The target is the bacterial large ribosomal subunit protein uL24.

Target sequence: MASKNKIVGPKKKTPRKRRVPIIKRGDTVIVTSGKEKGNTGKVLSVNWKQERVVVEGLNMVTKHTKPNPQSQQGGITRLEAPIHYSNIQIYNPTLGRGVRVRLQRTAEGVRQRVCVKTSEVLG

Starting nanobody, numbered sequentially along the chain: EVQLVESGGGLVQPGGSLRLSCVGSGRTLENLSVGWYRQAPGQEPEFLARILNSGNIFYADSVKGRFTISRDLAKSTVYLQMDYLKPEDTAVYYCNARDTRSSRAAWGQGTQVTVSS

Structure prediction before any mutation:
């Protein structure tokens, strides 16, 4: 009459490697899918944990703010909503299009981004 | 579909200047990125400059400070102003246009630039 409890084994705890973001603030990127497809812009911020970026002038949404003591009427604010980085690529002006990139390390240990197709170092 | 024609090439002395034109027809350049490239005999093509549909501009390090890209959308034309020309700038110069939503590019036929004393 022994009931077996569900055995939860020890979770393997390994140190998480910090991912080096492929997309960085200040990059020029191009949107590869969705309503903004084909549009380019500069990356304003990166949330690498959520895999999202905010791109200047793209994916605009309207935010409504309640009236408060500082603003008698409240406000309407237009903001760039985050874009999942699977829908963007780094723009390569040499090729005139978005490219896929990979990371590699220099002999000094500095990570650099390299165009997968051409092996061009992008920064 | 856009068609491109380059012009403005020619023979020039070292230290001289030329302005190349890339004229588009068939559609306007407003939604296109336009780039300049050059190729000397026996060499791989070299990127020089690009102007995006947004107006943002990129230059290759080899020509930064000497070459200036610009556009006149009303005339459907992109220019490459080339100053302080050197013999090493001798090549056939090409423009291309790319719709940022497409993988296809249109190329011009090229214009010869020769820099020699």
């Amino acid at each position: 009459m022994a009931s077996k409890n569900k055995i939860v084994g020890p979770k393997k705890k390994t140190p998480r490697k910090r991912r080096v973001p492929i997309i960085k603030r200040g990059d020029t990127v191009i949107v590869t899918s969705g309503k903004e497809k084909g549009n380019t812009g500069k990356v304003l911020s990166v949330n690498w944990k959520q895999e999202r970026v905010v791109v200047e002038g793209l994916n605009m949404v309207t935010k409504h703010t309640k009236p408060n003591p500082q603003s008698q009427q409240g406000g309407i604010t237009r903001l760039e909503a985050p874009i999942h980085y699977s829908n963007i690529q780094i723009y390569n002006p040499t090729l005139g299009r978005g490219v896929r990139v990979r990371l590699q390390r220099t002999a000094e240990g500095v990570r650099q981004r390299v165009c997968v197709k051409t092996s061009e170092v992008l920064g | 579909e856009v068609q491109l024609v380059e012009s403005g090439g020619g023979l020039v002395q070292p230290g001289g200047s030329l302005r190349l034109s890339c004229v588009g027809s068939g559609r306007t350049l407003e939604n296109l990125s336009v780039g300049w490239y050059r190729q000397a005999p026996g060499q791989e093509p070299e990127f020089l400059a690009r102007i995006l549909n947004s107006g943002n501009i990129f230059y290759a390090d080899s020509v930064k400070g000497r070459f200036t890209i610009s556009r006149d959308l009303a005339k459907s034309t992109v220019y490459l102003q080339m100053d302080y020309l050197k013999p090493e700038d001798t090549a056939v110069y090409y423009c291309n246009a790319r719709d940022t939503r497409s993988s296809r590019a249109a190329w011009g036929q090229g214009t010869q630039v020769t820099v020699s004393s």

All structures and binding effects here are computed, and would need experiments to confirm them.

## Mutant 1: R50P, L52R

In the binder's CDR2, R50 lies against target Y91, P93 and G96 and hydrogen-bonds to the P93 backbone, while L52 rests on target Y91. Where R50P and L52R are made, predicted affinity slips, so the starting design remains the parent sequence. No reliable complex emerges. Proline cannot donate arginine's hydrogen bond, though either mutation could be responsible.

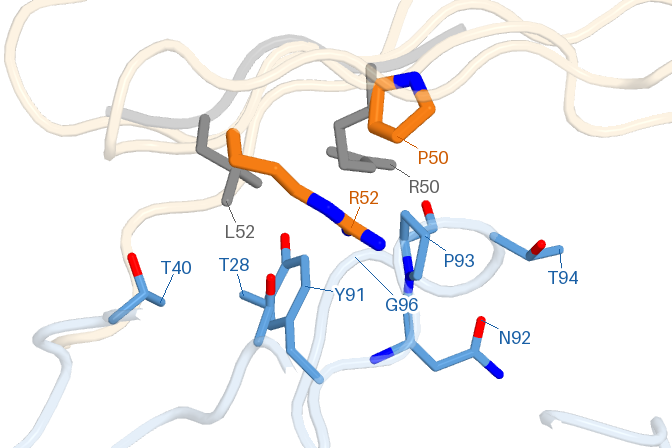
L52R and R50P overlaid on the parent pose near target Y91, P93 and G96, with old side chains gray, new ones orange and target residues blue. Here and below, any dashes link polar atoms that lie close in one sampled model; the discussion ignores those that don't recur across predictions.

## Mutant 2: R50I

R50I alone replaces the arginine spanning target Y91, P93 and G96. Predicted binding is worse than that of the parent sequence, which stays. The binder's placement is uncertain, but isoleucine plausibly lacks both the reach and the polar tip needed to bond with the target backbone.

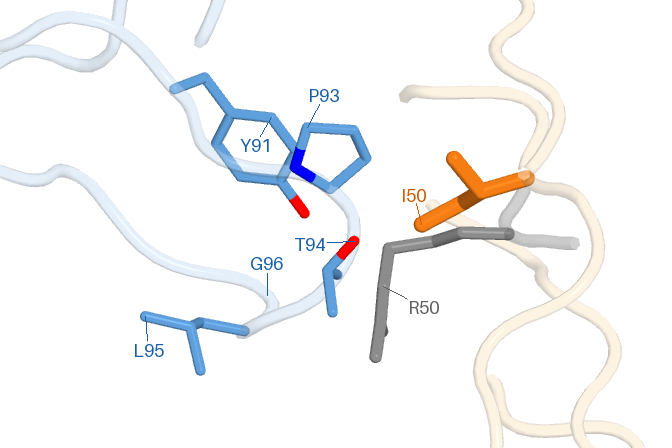
R50I with target Y91, P93 and G96.

## Mutant 3: F58S, R98E, R101Q

Binder F58, in CDR2, covers target T28 and P93. In CDR3, R98 bonds to the backbone of target L95 and G96, close to the like-charged R97, and R101 bonds to that of target K37. F58S with R98E and R101Q: a worse predicted binder, and not kept. No trustworthy pose shows which loss matters.

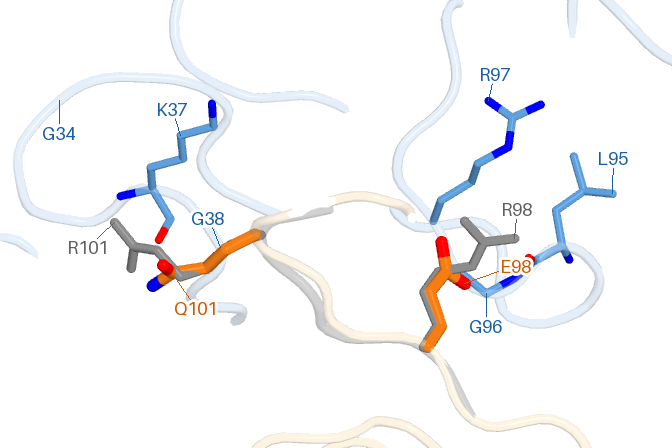
R98E and R101Q overlaid on the parent pose near target K37, G96 and R97.

## Mutant 4: S33G, F58Q, R101I

Binder S33, in CDR1, hydrogen-bonds to target Y91; F58 touches target T28 and P93, and R101 target K37. With S33G, F58Q and R101I, computed affinity falls and the parent sequence stands. The binding mode is unresolved. Losing a ring and two hydrogen-bonding side chains together may cost too much.

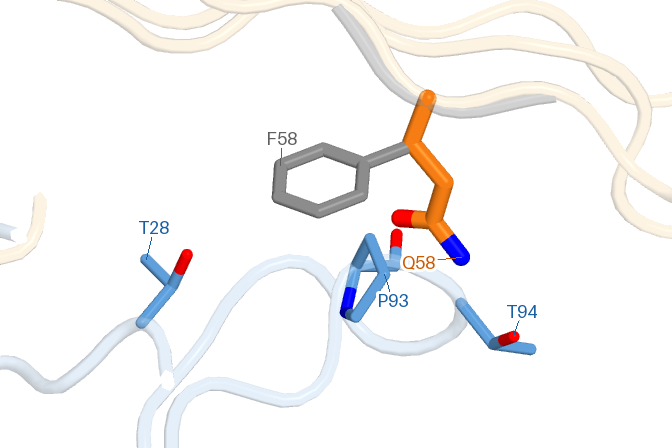
F58Q overlaid on the parent pose near target T28, P93 and T94.

## Mutant 5: S33D

S33D puts an acid in place of the serine bonded to target Y91. Modelled binding is better than that of the parent sequence, and S33D is carried forward.

D33 itself only grazes target Y91. Binder F58 now reaches that tyrosine, while R50 stops leaning on target P93. Binder R98 trades its packing on target G96 for a bond to the G38 backbone and is no longer near target R97. The gain may be indirect, through less repulsion between arginines.

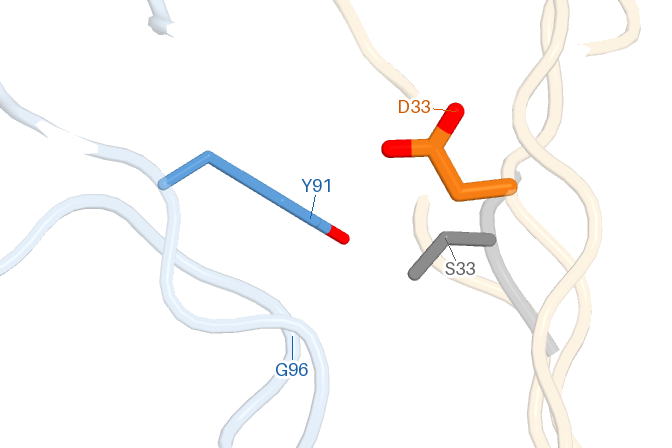
S33D with target Y91 and G96.

## Mutant 6: F58T

The ring of binder F58 now contacts target T28, Y91 and P93. F58T: a much worse predicted binder, so it is dropped. No dependable pose is found. A short, branched threonine probably cannot cover the surface that phenylalanine spans.

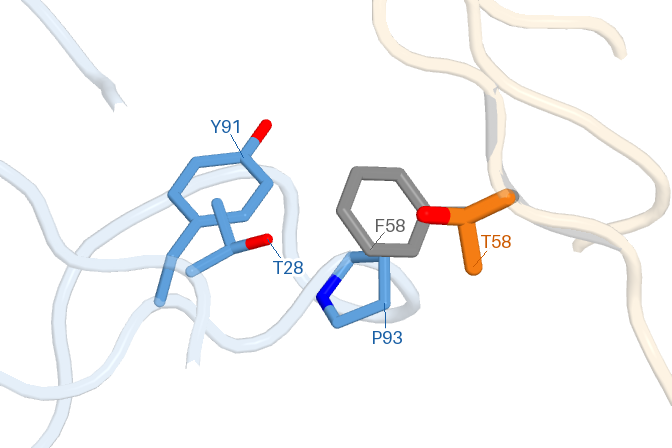
F58T overlaid on the parent pose near target T28, Y91 and P93.

## Mutant 7: N56I, R98V

Binder N56, in CDR2, has no lasting target contact, and R98 bonds to the backbone of target G38 and G96. Where N56I and R98V are made, predicted affinity climbs sharply, and both join the parent sequence.

I56 settles onto target T28 and G41, and V98 onto target G96. Binder D33 gains a hydrogen bond to target Y91, binder S54 gains one to target T40, and R50 regains its packing on target P93. Added nonpolar contact and one less positive charge facing a basic target could both help; their shares are unknown.

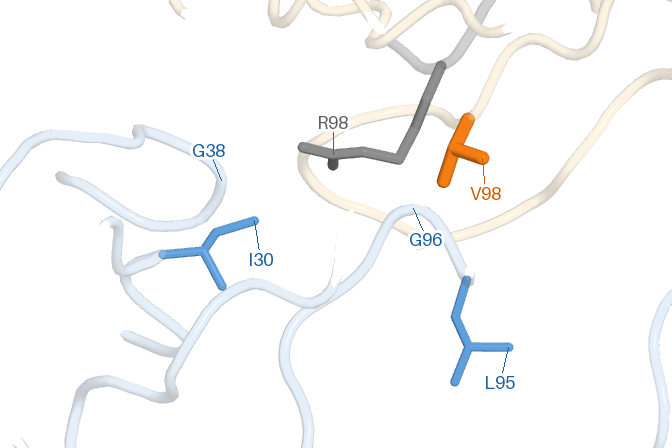
R98V with target I30, G38, L95 and G96.

## Mutant 8: S54K, F58W, V98S

Binder S54, in CDR2, bonds to target T40, F58 covers target T28, Y91 and P93, and V98 meets target G96. Predicted binding after S54K, F58W and V98S is far below that of the parent sequence, which is retained. With no credible pose, the added charge, larger ring and lost nonpolar contact all remain suspects.

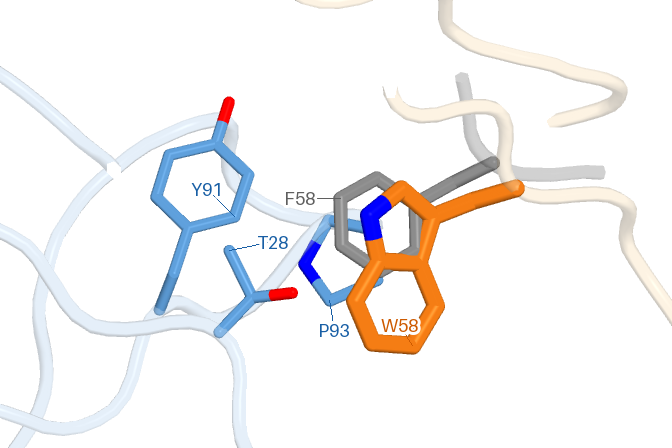
F58W with target T28, Y91 and P93.

## Mutant 9: S54N

Binder S54 touches and hydrogen-bonds to target T40. S54N: a better predicted binder, and the new parent sequence.

N54 bonds to both the side chain and backbone of target T40, and binder T100 picks up target I30 and a bond to the G38 backbone. The amide's double attachment probably outweighs three losses: binder D33's bond to target Y91, R50's packing on target P93 and I56's on target T28.

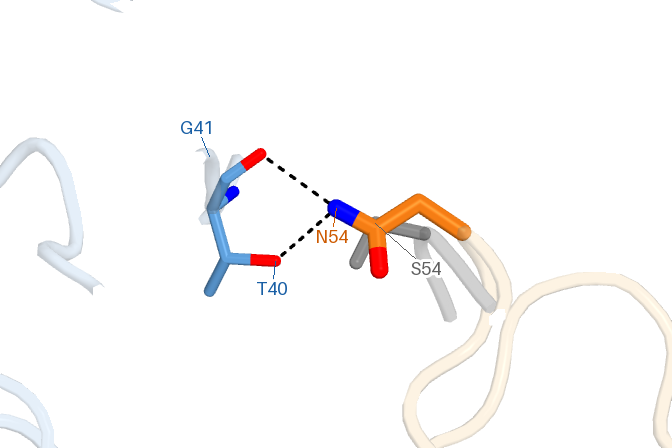
S54N with target T40 and G41.

## Mutant 10: I56Y, F58V, V98F

Binder I56 rests on target G41, F58 on target T28, Y91 and P93, and V98 just brushes target G96. With I56Y, F58V and V98F, computed affinity drops steeply, and none is kept. No clear pose results. Two new rings evidently do not offset removing the one at 58, and may themselves fit poorly.

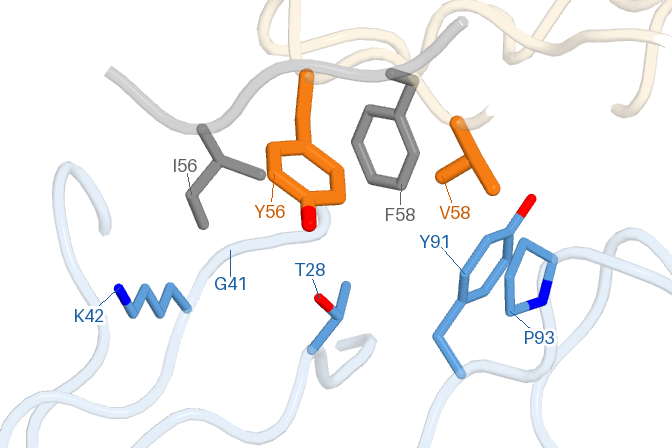
F58V and I56Y with target T28, G41, K42, Y91 and P93.

## Mutant 11: T100F

Binder T100, in CDR3, sits against target I30 and G38 and bonds to the G38 backbone. Modelled binding after T100F is far worse than that of the parent sequence, which stays. F100 touches target G38 and N39, but the I30 contact and the hydrogen bond are gone. The ring is probably too bulky for this spot.

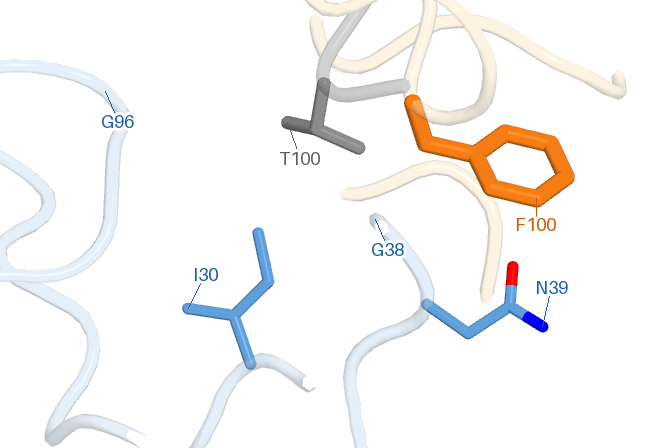
T100F with target I30, G38 and N39.

## Mutant 12: D33N, N53T, T100G

Binder D33 skims target Y91, N53 in CDR2 has no consistent target contact, and T100 meets target I30 and G38. D33N with N53T and T100G: a better predicted binder, and all three carry forward.

N33 still skims target Y91, T53 finds no steady partner, and G100 hardly reaches target I30 and G38. These contacts do not explain the gain, but they suggest that threonine's hydrogen bond at 100 is dispensable.

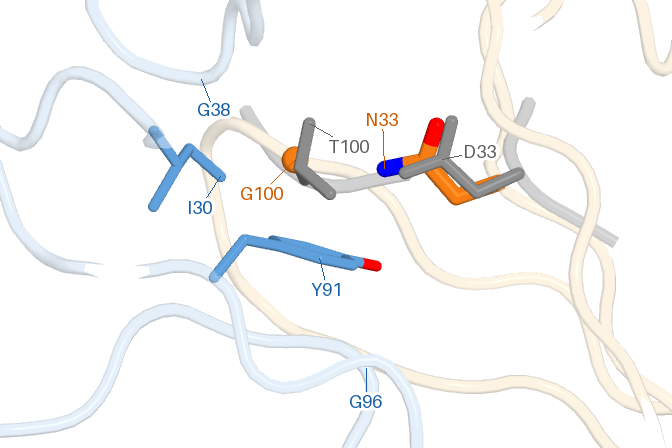
T100G and D33N with target I30, G38, Y91 and G96.

## Mutant 13: R50E, V98Y

Binder R50 lies on target Y91 and G96 and bonds to the P93 backbone; V98 is at the edge of target G96. Where R50E and V98Y are made, predicted affinity plunges, and both are discarded.

The binder adopts a different pose, with E50 salt-bridged to target R78, and Y98 against target T77 and bonded to the R78 backbone. These new contacts apparently cannot replace the original interface.

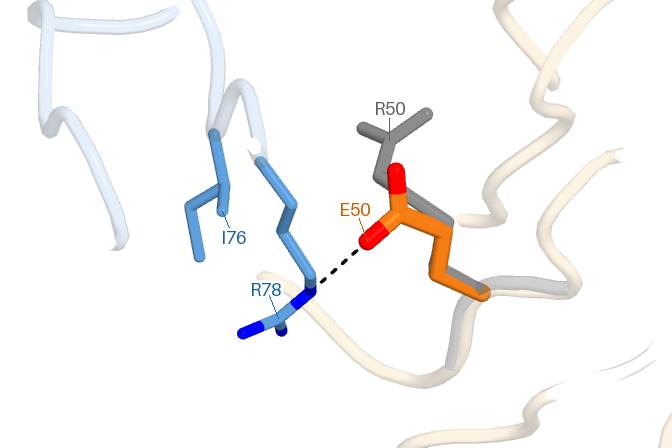
R50E near target I76 and R78, with the old binder overlaid on the new pose.

## Mutant 14: N54W

Binder N54 hydrogen-bonds to the side chain and backbone of target T40. Computed binding after N54W is much weaker than that of the parent sequence, which stands. W54 makes only glancing contact with target N39, T40 and L58, and both bonds vanish. This position seems to suit a compact polar group.

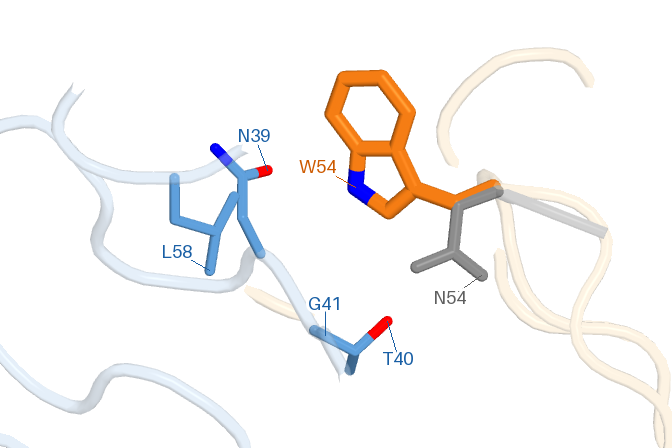
N54W with target N39, T40, G41 and L58.

## Mutant 15: L52I, F58V

Binder L52 bridges target T40 and Y91, and F58 spans target T28, Y91 and P93. L52I with F58V: a far worse predicted binder, and not adopted. The pose is undetermined. Both mutations reshape side chains that meet target Y91, so they may loosen the packing around it.

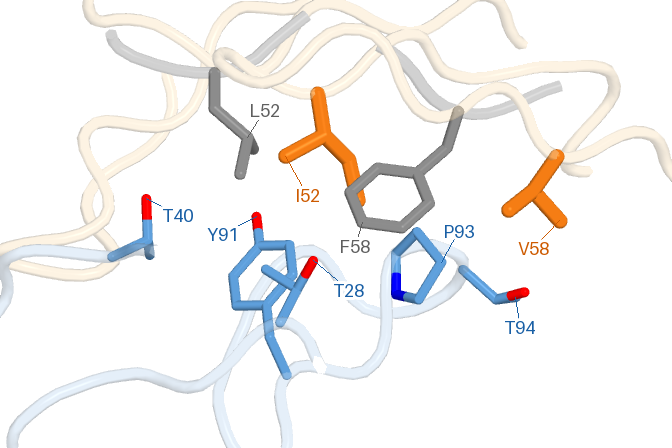
L52I and F58V with target T28, T40, Y91 and P93.

## Mutant 16: F58V

F58V alone replaces the ring lying on target T28, Y91 and P93. With this mutation, modelled affinity falls a long way, and the parent sequence is unchanged. V58 keeps only target P93. Being nonpolar is apparently not enough without phenylalanine's reach, and this loss could by itself account for mutants 10 and 15.

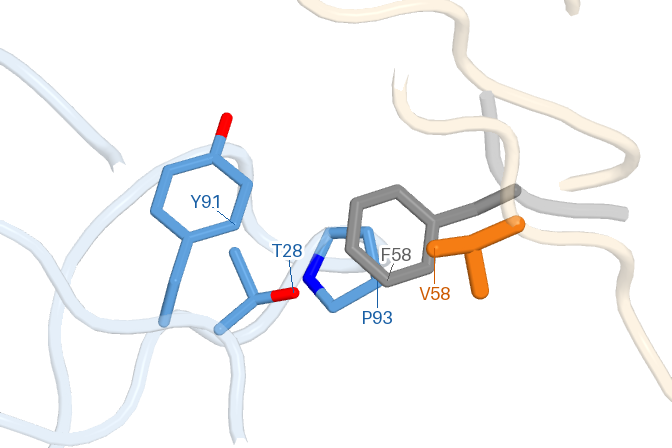
F58V with target T28, Y91 and P93.

## Mutant 17: F58W, V98Y

Binder F58 contacts target T28, Y91 and P93, while V98 scarcely meets target G96. Predicted binding after F58W and V98Y is far poorer than that of the parent sequence, which is kept. No convincing complex forms in the prediction. Tryptophan may be oversized, but V98Y also appears in mutant 13 and could be the cause.

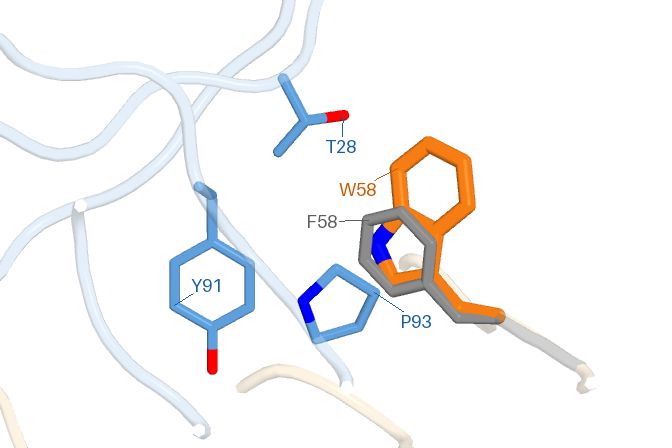
F58W overlaid on the parent pose near target T28, Y91 and P93.

## Mutant 18: N33Y, L52T, F58W

Binder N33 grazes target Y91, L52 touches target T40 and Y91, and F58 touches target T28, Y91 and P93. N33Y with L52T and F58W: a much worse predicted binder, so all are dropped. The pose is unreliable. Three neighbors of target Y91 change size at once, perhaps spoiling their joint fit.

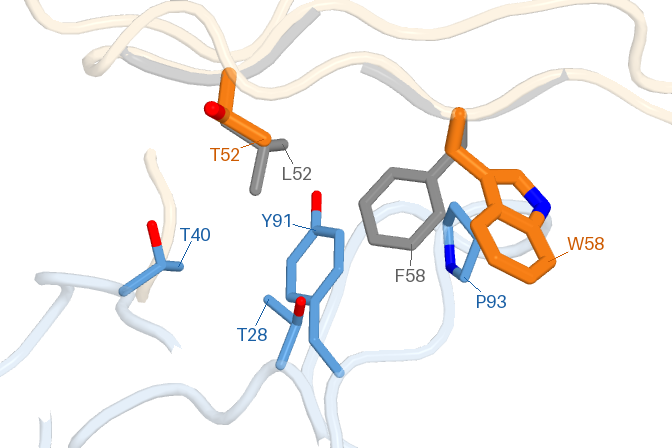
F58W and L52T overlaid on the parent pose near target T28, T40, Y91 and P93.

## Mutant 19: R50L, R101Y

Binder R50 contacts target Y91 and G96 and bonds to the P93 backbone; R101 lies along target K37. Where R50L and R101Y are made, predicted affinity drops heavily, and the parent sequence stays. The binder finds no well-defined position. Leucine, like isoleucine, cannot supply arginine's hydrogen bond, though R101Y may contribute too.

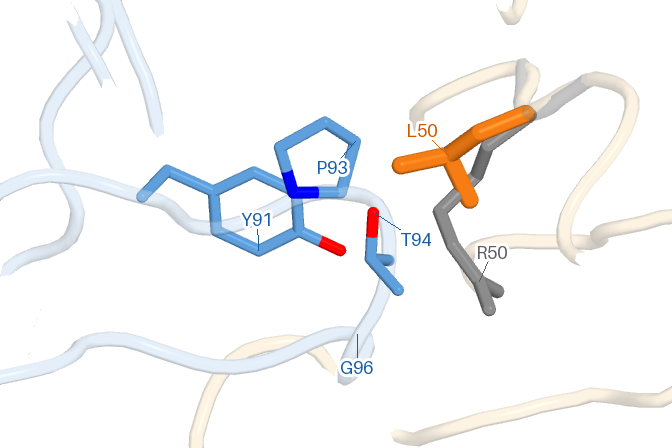
R50L overlaid on the parent pose near target Y91, P93 and G96.

## What the target wants

The best design is mutant 12, carrying S33N, N53T, S54N, N56I, R98V and T100G. It is predicted to bind far better than the starting nanobody, with a confidently modelled interface.

Final sequence: EVQLVESGGGLVQPGGSLRLSCVGSGRTLENLNVGWYRQAPGQEPEFLARILTNGIIFYADSVKGRFTISRDLAKSTVYLQMDYLKPEDTAVYYCNAVDGRSSRAAWGQGTQVTVSS

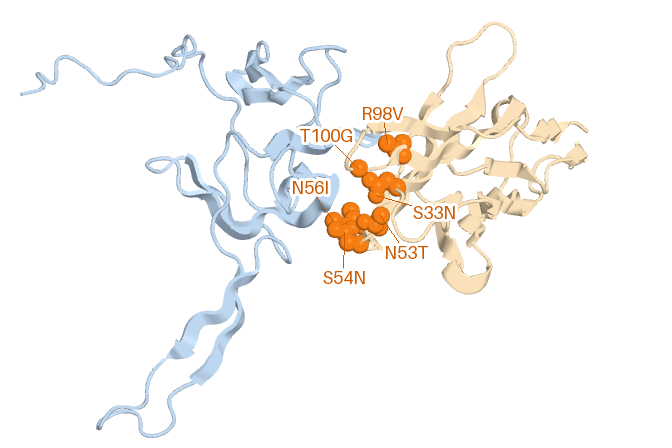
The final complex, with the target pale blue, the binder pale orange and side chains that differ from the start as orange spheres.

The predictions favor close packing around target Y91 and P93. Binder position 58 prefers phenylalanine, which also covers target T28, and position 50 prefers arginine, which bonds to the target P93 backbone. Binder L52 links target Y91 to T40, though it was never changed alone. The untested framework residues Y37 and F47 complete the patch, bonding to the target T94 backbone and lying on target P93 and T94, respectively.

Nearby, the predictions favor a small polar side chain at binder 54, with asparagine bonding twice to target T40. Nonpolar I56, on target G41 and K42, and V98 are favored as a pair. Binder R101 stays against target K37, and small side chains appear to suit binder 33 and 100.

The predictions argue against shrinking F58, replacing R50, or placing bulky rings at 54 or 100. Tryptophan at 58 and rings at 98 also fare poorly, but were only tried alongside other mutations.